Interviewer: An arginine on a target loop stands out at this site, surrounded by residues from both chains of an antibody Fv. The target is a HypC/HybG/HupF family hydrogenase formation chaperone from the Parcubacteria group.

Its sequence is: MCLTLPKKVIEIKENSVIVENHDGARQELKTIVDLAIGDFVISQRGIIIEIMDIEQAKEILNILQEQGGTI

The starting antibody is: VH: QVQLVQSGAEVKKPGASVKVSCKASGYTSSLYLINWVRQAPGQGLEWMGWILRDYGLVNYAQKVQGRVTMTADTSTSTAYMDLRSLRSDDTAVYYCAREILRGYGSDEEYSIVWGQGTTVTVSS VL: DIVMTQTPLSLSVTPGQPASISCKSSQSLLDSDGTNQLYWYLQKPGQPPQLLIYEASNRASGVPDRFSGSGSGTDFTLKISRVEAEDVGIYYCMQILEEPDTFGQGTKVEIK

Here is the predicted structure of the unmutated complex.
């Protein structure tokens, strides 16, 4: 089981969503779930398939910062 | 065991349309993409796009954008690829392939299952 | 589009001998989750492609352990430790990191 890194929704467009990766890089993704700016999401194949629990997302991101961004 | 069974061979004239079906055996709660890939005679593989079953979300390769429609009927576990305005260079074997999307925390292995292929011949 | 380049394009192998196929991508295939989005397929004569290796190095279910994949980033290798008659066909690498999905040109493997 791979650790899935959360991505943060920063912009919602008509047919896509812009997310920010843990390293600050941005991606344009499609979605099958309703989203709000600030949501943390999980994606595969360029599709957002679920929203990650915000406390779980923060915990994972905190672990990355403590370990220098390496998992 | 999951199998994908595709519709039979087609012979078409330029300008016509073809609709290939791809029926999956077996039910699952996992999310799947149905990919469509074609192979011209003696050539390599060319991805045409995918449809996310149950959601109707599609993504088409730019080369076929505007001429292709991918659909799915969940009640019959059948996906369809409709290619319009056929040209002689659309002659190929058309494959469907069912690709798992593994959710958060899933321990499933990656899997993809291919149909047997559908030969489409476009000749004048 | 990500360009996938295979070498060699054709390979004749004495049965029981090793074979090695290289695949290079025009950009890194490493996803943000640490997996390389590189896949190896075998297409036997008259058959659809069948998956051999997923995510660069994992053997698909039912694939013999004489097949192995390695590499990361832009450089990937499929190895067959001892080629058997049933391994004849065309081998493709494929990436799914960025759409469109793209394949290498294929490597035809024959027994000599």
């Amino acid at each position: 089981m791979c650790l899935t890194l959360p991505k943060k929704v920063i912009e919602i467009k008509e047919n896509s969503v812009i997310v920010e990766n843990h390293d600050g890089a941005r991606q344009e993704l499609k979605t099958i779930v309703d989203l709000a700016i600030g949501d943390f999401v999980i994606s595969q194949r360029g599709i957002i398939i679920e929203i990650m629990d915000i406390e779980q997302a923060k915990e994972i991101l905190n672990i990355l910062q403590e370990q220098g961004g390496t998992i | 065991q999951v199998q994908l069974v595709q519709s039979g061979a087609e012979v078409k004239k330029p300008g016509a349309s073809v609709k290939v079906s791809c029926k999956a055996s077996g039910y699952t709660s996992s999310l799947y993409l149905i990919n469509w890939v074609r192979q011209a005679p003696g050539q390599g593989l060319e991805w045409m796009g995918w449809i996310l079953r149950d959601y109707g979300l599609v993504n088409y390769a730019q080369k076929v954008q505007g001429r292709v429609t991918m659909t799915a009927d969940t009640s019959t576990s059948t996906a369809y690829m409709d290619l319009r305005s056929l040209r002689s260079d659309d002659t190929a074997v058309y494959y469907c392939a069912r690709e798992i999307l593994r959710g958060y925390g899933s321990d499933e292995e990656y899997s993809i299952v291919w149909g047997q292929g559908t030969t489409v011949t476009v000749s004048s | 589009d990500i360009v996938m380049t295979q070498t060699p394009l054709s390979l004749s192998v004495t049965p029981g001998q090793p074979a090695s196929i290289s695949c290079k991508s025009s950009q890194s295939l490493l996803d943000s989750d640490g997996t390389n989005q590189l896949y190896w397929y075998l297409q036997k004569p008259g058959q659809p492609p069948q998956l051999l290796i997923y995510e660069a190095s994992n053997r698909a279910s039912g694939v013999p352990d004489r097949f192995s994949g390695s590499g990361s980033g832009t450089d990937f290798t499929l190895k067959i430790s001892r080629v058997e008659a049933e391994d004849v066909g065309i081998y493709y690498c494929m990436q799914i990191l960025e759409e469109p999905d793209t394949f290498g040109q294929g490597t035809k493997v024959e027994i000599k």

How do they meet?

Designer: Every structure and outcome here is computed, and none comes from an assay. Numbering is sequential along each chain, with antibody residues labelled heavy or light; the rest belong to the target.

That arginine, Arg45, forms salt bridges with heavy Glu99, light Glu99 and light Asp101, hydrogen-bonds to heavy Asn35, and rests against heavy Leu33 and light Ile96. The second heavy-chain binding loop covers Lys30, Ile32 and Ile47, while the third reaches Ile42, Gln44 and Glu50.

Interviewer: What's the verdict on heavy Asn35Leu?

Designer: Neutral: predicted binding is about unchanged. Leucine gives up the hydrogen bond and only grazes Arg45. That bond seems dispensable, perhaps because the arginine has acidic partners nearby. The starting design remains our baseline, meaning the best so far, on which each new design is built.

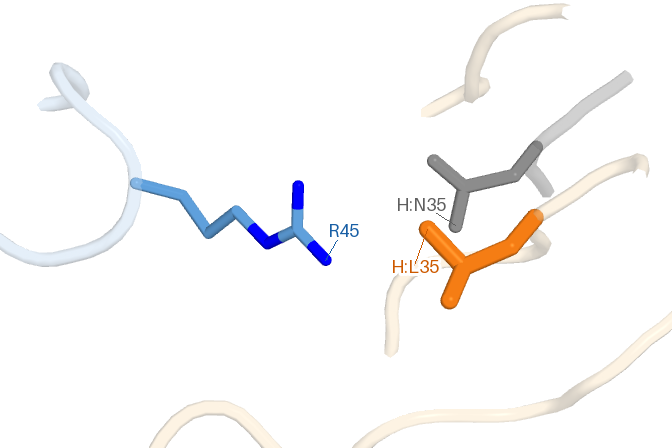
Heavy Asn35Leu beside target Arg45, with the old side chain gray, the new one orange and target residues blue. Each close-up shows one of several predicted models, with close polar atoms joined by dashes; the text goes by what most predictions agree on, which may be fewer bonds.

Interviewer: How would heavy Gly103Leu change the interaction?

Designer: It would strengthen it, according to the prediction. Glycine, in the third heavy loop, hardly reaches Ile49 and Glu50, whereas leucine settles against both. The gain probably comes from burying more nonpolar surface. This design becomes the baseline.

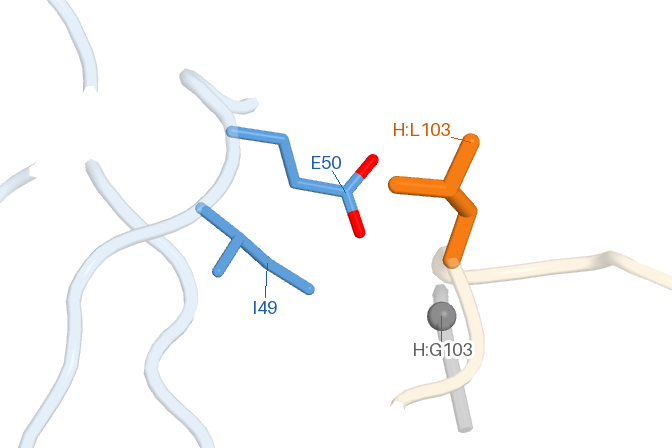
Heavy Gly103Leu with target Ile49 and Glu50.

Interviewer: Does heavy Leu57Val + heavy Glu99Tyr + light Ile96Val reduce binding?

Designer: Yes, predicted binding falls sharply. Heavy Tyr99 still lies against Arg45 but cannot replace the salt bridge. Heavy Val57 loses leucine's packing against Lys30 and Ile47, while light Val96 stays in contact with Arg45. The lost charge pair is a plausible cause, though these swaps aren't separated. None is kept.

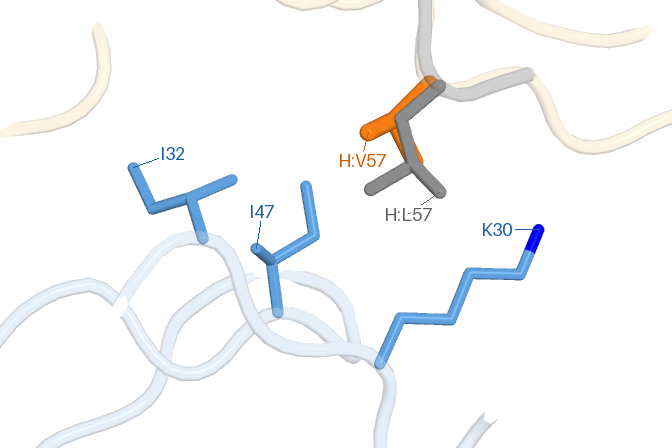
Heavy Leu57Val with target Lys30, Ile32 and Ile47.

Interviewer: With heavy Tyr55Leu + heavy Leu103Tyr + heavy Tyr104Ile, would the antibody hold on more firmly?

Designer: No, less firmly in the prediction, so the baseline stands. Heavy position 55 loses its contact with Ile32, and heavy Leu101 comes away from Arg45. Heavy Tyr103 still covers Ile49 and Glu50, and heavy Ile104 retains Thr4, Ile42 and the backbone hydrogen bond to Glu50. The lost packing may matter, but no single swap can be blamed.

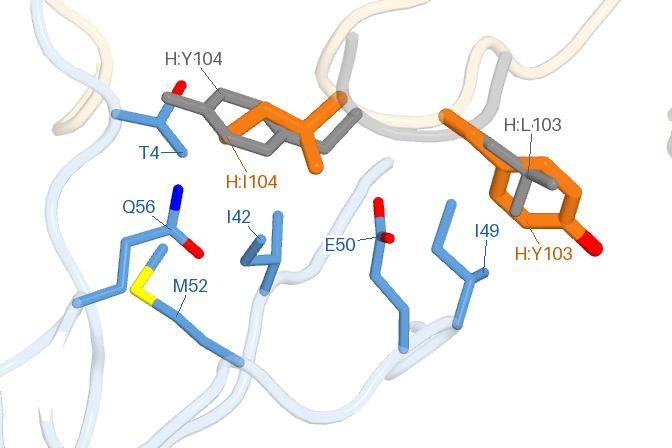
Heavy Tyr104Ile + heavy Leu103Tyr with target Thr4, Ile42, Ile49 and Glu50.

Interviewer: What would you expect from heavy Tyr55Ile alone?

Designer: Expect weaker binding, so it isn't carried forward. Isoleucine still meets Ile32, but heavy Leu103 loses contact with Ile49. A branched side chain may fit here less well than a flat ring, although the contacts don't settle it.

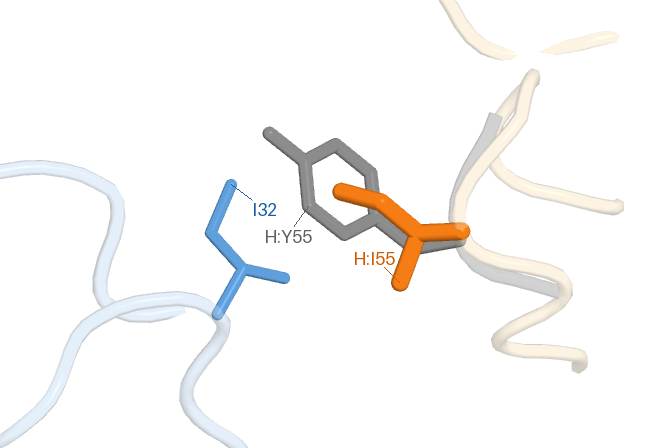
Heavy Tyr55Ile beside target Ile32.

Interviewer: What's the verdict on heavy Leu33Tyr + heavy Leu101Val + heavy Leu103Ala?

Designer: Unfavourable, with weaker predicted binding. Heavy Tyr33 stays against Arg45 and adds a hydrogen bond to the Gln44 backbone, and light Ser32 picks up Lys7 and Asn21. However, heavy Val101 leaves Gln44 and Arg45 for Ile49, heavy Ala103 gives up leucine's packing, and the second heavy loop releases Lys30. Shortening the two leucines may cost more than the new contacts return. The baseline stays.

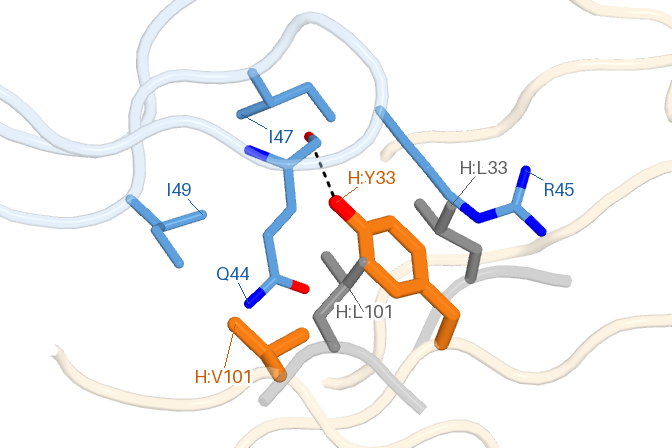
Heavy Leu101Val + heavy Leu33Tyr with target Gln44, Arg45, Ile47 and Ile49.

Interviewer: How would heavy Val58Thr change the interaction?

Designer: It isn't predicted to change it much. This position hydrogen-bonds to Lys30 through its backbone, which threonine does just as valine did. That probably explains the indifference, and valine remains.

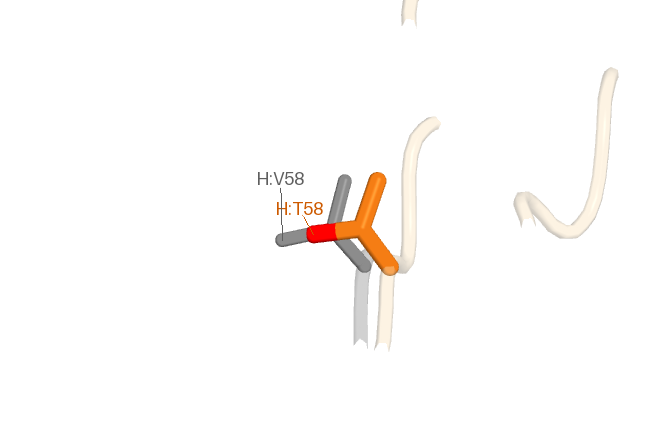
Heavy Val58Thr, with no target residue near enough to draw.

Interviewer: Does heavy Leu52Trp + heavy Arg102Asn + light Gly34Phe reduce binding?

Designer: Yes, it reduces predicted binding. Heavy Trp52 adds Ile47 to the existing Ile32 contact, and heavy Asn102 preserves the backbone bond to Gln44. Light Phe34 reaches Leu5 and His22, where glycine only brushed Cys2. Meanwhile, light Glu99 loses its salt bridge to Arg45, heavy Leu57 loses Ile47, and heavy Leu103 loses Ile49. The added bulk may displace useful contacts. All three swaps are dropped.

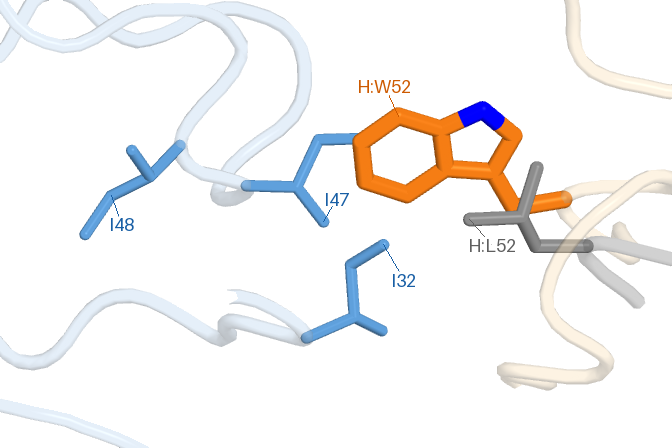
Heavy Leu52Trp with target Ile32, Ile47 and Ile48.

Interviewer: With heavy Tyr55His, would the antibody hold on more firmly?

Designer: No, about as firmly as before in the prediction. Histidine keeps a flat ring against Ile32, while heavy Leu101 slips off Arg45 and heavy Leu103 off Ile49. That last loss also accompanies isoleucine at heavy 55, so side-chain shape seems the likelier reason the two differ. Tyrosine stays in the baseline.

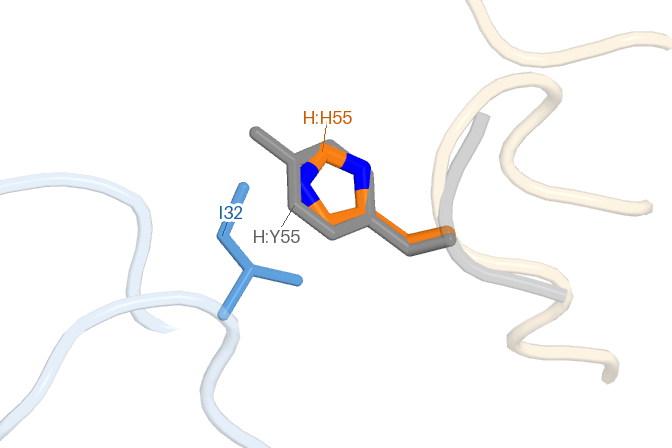
Heavy Tyr55His beside target Ile32.

Interviewer: What would you expect from heavy Tyr104Asn?

Designer: Expect roughly unchanged binding, and the same baseline. Asparagine keeps the contacts with Thr4 and Ile42 and the backbone bond to Glu50. Its amide adds a hydrogen bond to Thr4, and light Ser32 meets Leu5. Apparently those contacts don't require an aromatic ring.

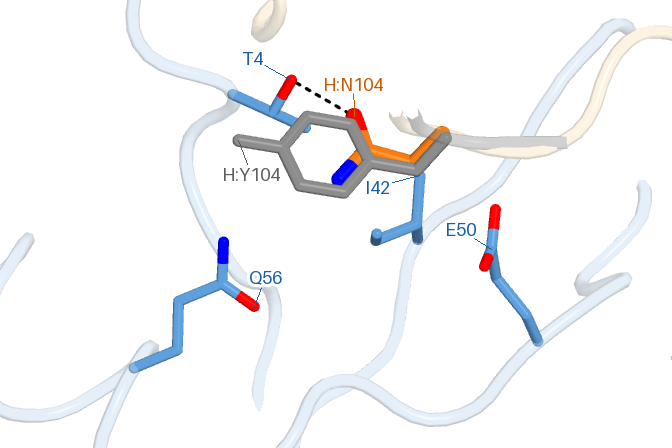
Heavy Tyr104Asn with target Thr4, Ile42, Glu50 and Gln56.

Interviewer: What's the verdict on heavy Tyr55Phe + light Ser32Thr + light Glu99Arg?

Designer: Unfavourable: computed binding weakens, and nothing is kept. Heavy Phe55 still rests on Ile32, and light Thr32 skims the target much as serine did. Light Arg99 loses the salt bridge and finds no lasting contact. Putting a positive charge near Arg45 is the natural suspect, although that swap isn't isolated.

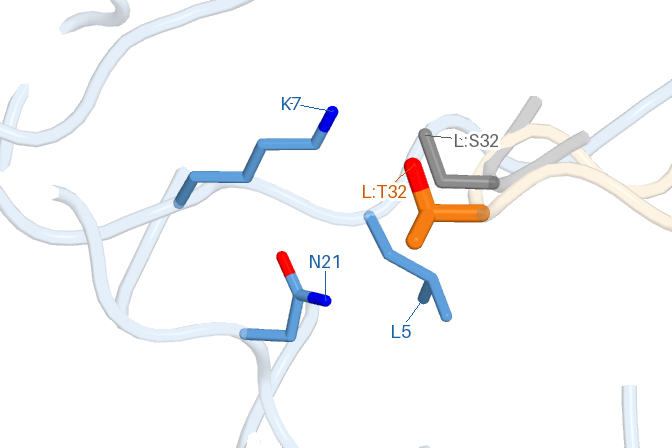
Light Ser32Thr with target Leu5, Lys7 and Asn21.

Interviewer: How would heavy Leu101His change the interaction?

Designer: It is predicted to weaken it greatly. Leucine fits against Gln44 and Arg45; histidine instead meets Ile42, Gln44 and Ile49, and the antibody shifts on the target. Some new packing appears, but the backbone bonds from heavy Val58 to Lys30 and heavy Arg102 to Gln44 disappear. A rigid, polar ring seems unable to fill leucine's place without disturbing the wider interface. Leucine stays.

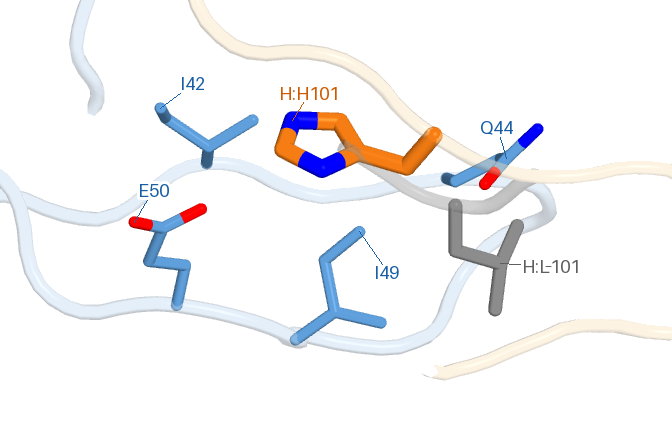
Heavy Leu101His with target Ile42, Gln44, Ile49 and Glu50, the old binder overlaid on the new pose.

Interviewer: Does light Ser32Asn reduce binding?

Designer: No, predicted binding holds. Both side chains make only glancing contacts around Leu5 and Lys7, so there is probably little to gain or lose between them. The baseline keeps serine.

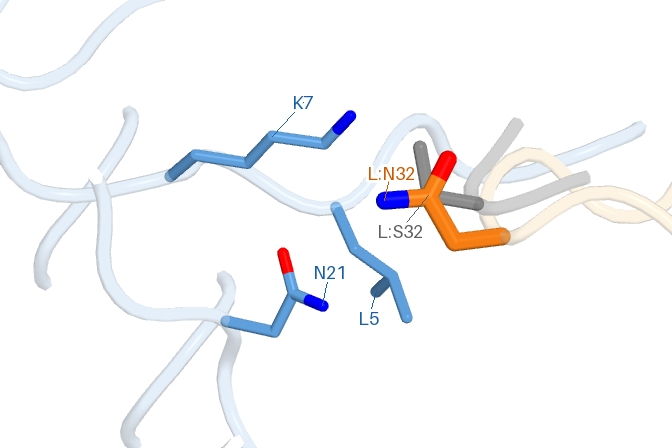
Light Ser32Asn with target Leu5, Lys7 and Asn21.

Interviewer: With heavy Tyr55His + heavy Tyr104Phe + light Gly34Leu, would the antibody hold on more firmly?

Designer: Yes, more firmly in the prediction. Without tyrosine's hydroxyl, heavy Phe104 trades Thr4 for Met52 and the helix residues Gln56 and Ile60, keeping Ile42 and the backbone bond to Glu50. Light Leu34 covers Leu5 and His22, beyond glycine's reach. Nearby, light Ser32 meets Asn21 and hydrogen-bonds to His22 and Gln27. Heavy His55 stays on Ile32, though heavy Leu103 loses Ile49.

Since the histidine swap is neutral alone, the new nonpolar packing plausibly drives the gain, but I can't divide the credit. All three swaps join the baseline.

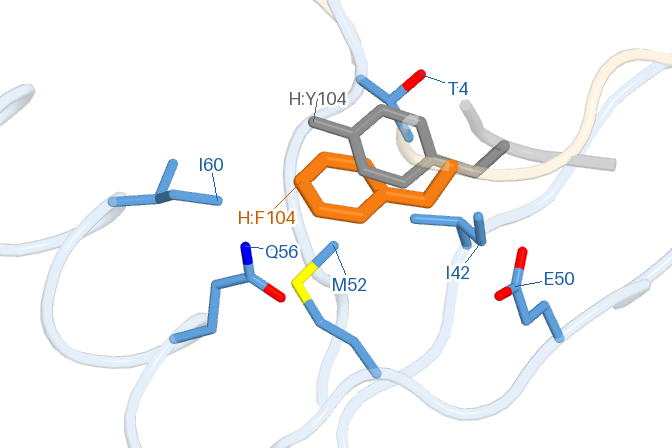
Heavy Tyr104Phe with target Thr4, Ile42, Glu50, Met52, Gln56 and Ile60.

Interviewer: What would you expect from heavy Leu57Ile?

Designer: Expect about the same binding. Leucine's packing against Lys30 and Ile47 gives way to faint contacts with Lys30, Thr31 and Ile32. That packing therefore seems inessential in this design, though the baseline retains leucine.

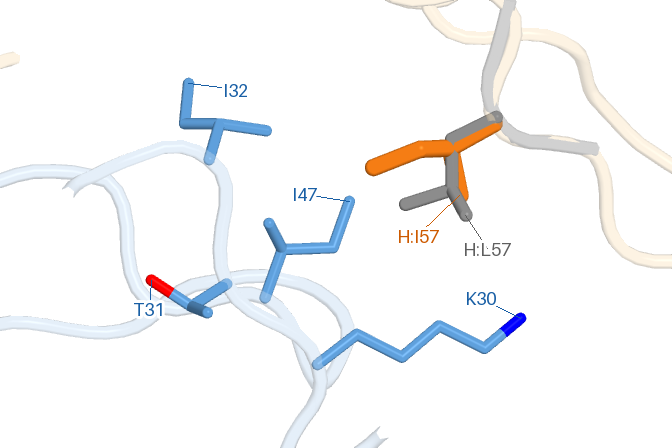
Heavy Leu57Ile with target Lys30, Thr31, Ile32 and Ile47.

Interviewer: What's the verdict on heavy Gly105Leu?

Designer: Neutral for predicted binding, so glycine remains. Glycine has no stable target contact, and leucine only brushes Gln56. Extra nonpolar bulk presumably helps little without a surface to bury it against.

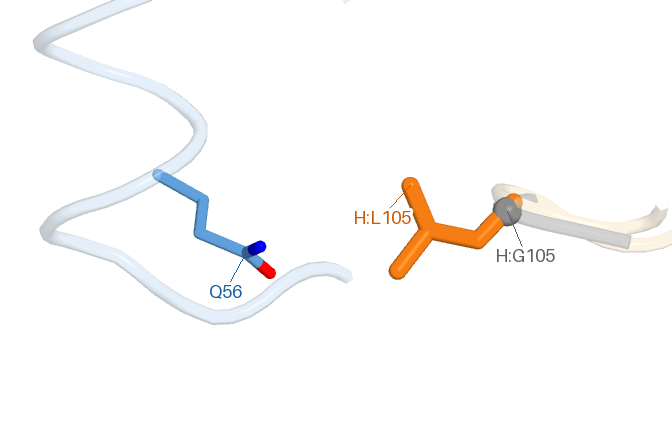
Heavy Gly105Leu beside target Gln56.

Interviewer: How would heavy Leu101Gly + heavy Phe104Tyr + light Leu34Val change the interaction?

Designer: It would weaken it severely, by the prediction. Heavy Gly101 scarcely reaches Gln44, where leucine sat snugly, and heavy Tyr104 and light Val34 lose steady contact altogether. The antibody moves, and heavy Arg102 loses its backbone bond to Gln44. This resembles the histidine swap at heavy 101, which suggests that removing the leucine contributes, though the other swaps may too. The baseline stands.

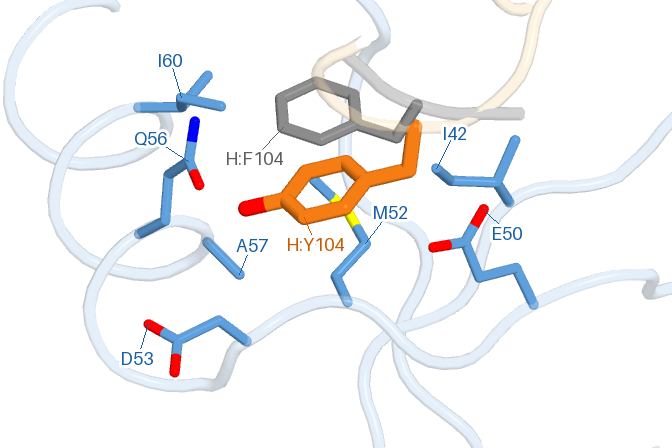
Heavy Phe104Tyr with target Ile42, Glu50, Met52, Gln56 and Ile60.

Interviewer: Which design comes out best overall?

Designer: The one carrying heavy Tyr55His + heavy Gly103Leu + heavy Tyr104Phe + light Gly34Leu. Its predicted binding is far better than the start's, and its interface is modelled with confidence.

Its sequence is: VH: QVQLVQSGAEVKKPGASVKVSCKASGYTSSLYLINWVRQAPGQGLEWMGWILRDHGLVNYAQKVQGRVTMTADTSTSTAYMDLRSLRSDDTAVYYCAREILRLFGSDEEYSIVWGQGTTVTVSS VL: DIVMTQTPLSLSVTPGQPASISCKSSQSLLDSDLTNQLYWYLQKPGQPPQLLIYEASNRASGVPDRFSGSGSGTDFTLKISRVEAEDVGIYYCMQILEEPDTFGQGTKVEIK

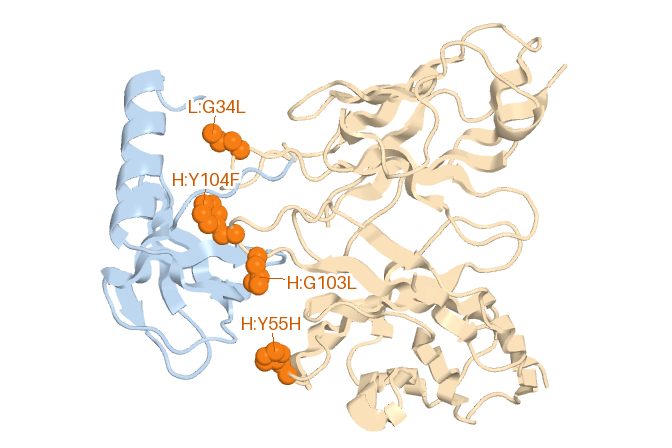
The whole final complex, with the target pale blue, the binder pale orange and side chains that differ from the start as orange spheres.

Interviewer: So what does this target want from a binder?

Designer: The predictions favour an acidic cradle for Arg45, made of heavy Glu99, light Glu99 and light Asp101, with nonpolar walls from heavy Leu33 and light Ile96. They also favour leucine at heavy 101 against Gln44, next to the backbone bond from heavy 102.

Around that core, they favour nonpolar side chains that can reach the target. Leucine at heavy 103, beside Glu50, helps by itself. Phenylalanine at heavy 104, against Ile42, Met52 and Ile60, and leucine at light 34, against Leu5 and His22, are supported only in combination. At heavy 55, tyrosine or histidine suits Ile32 better than isoleucine does.

The clearest thing to avoid is replacing heavy Leu101, since every design that does so has weaker predicted binding. The predictions also disfavour losing a salt bridge to Arg45, although that evidence comes from combined swaps. And they give no reason to add bulk that only grazes the target, or to gain new contacts at the core's expense.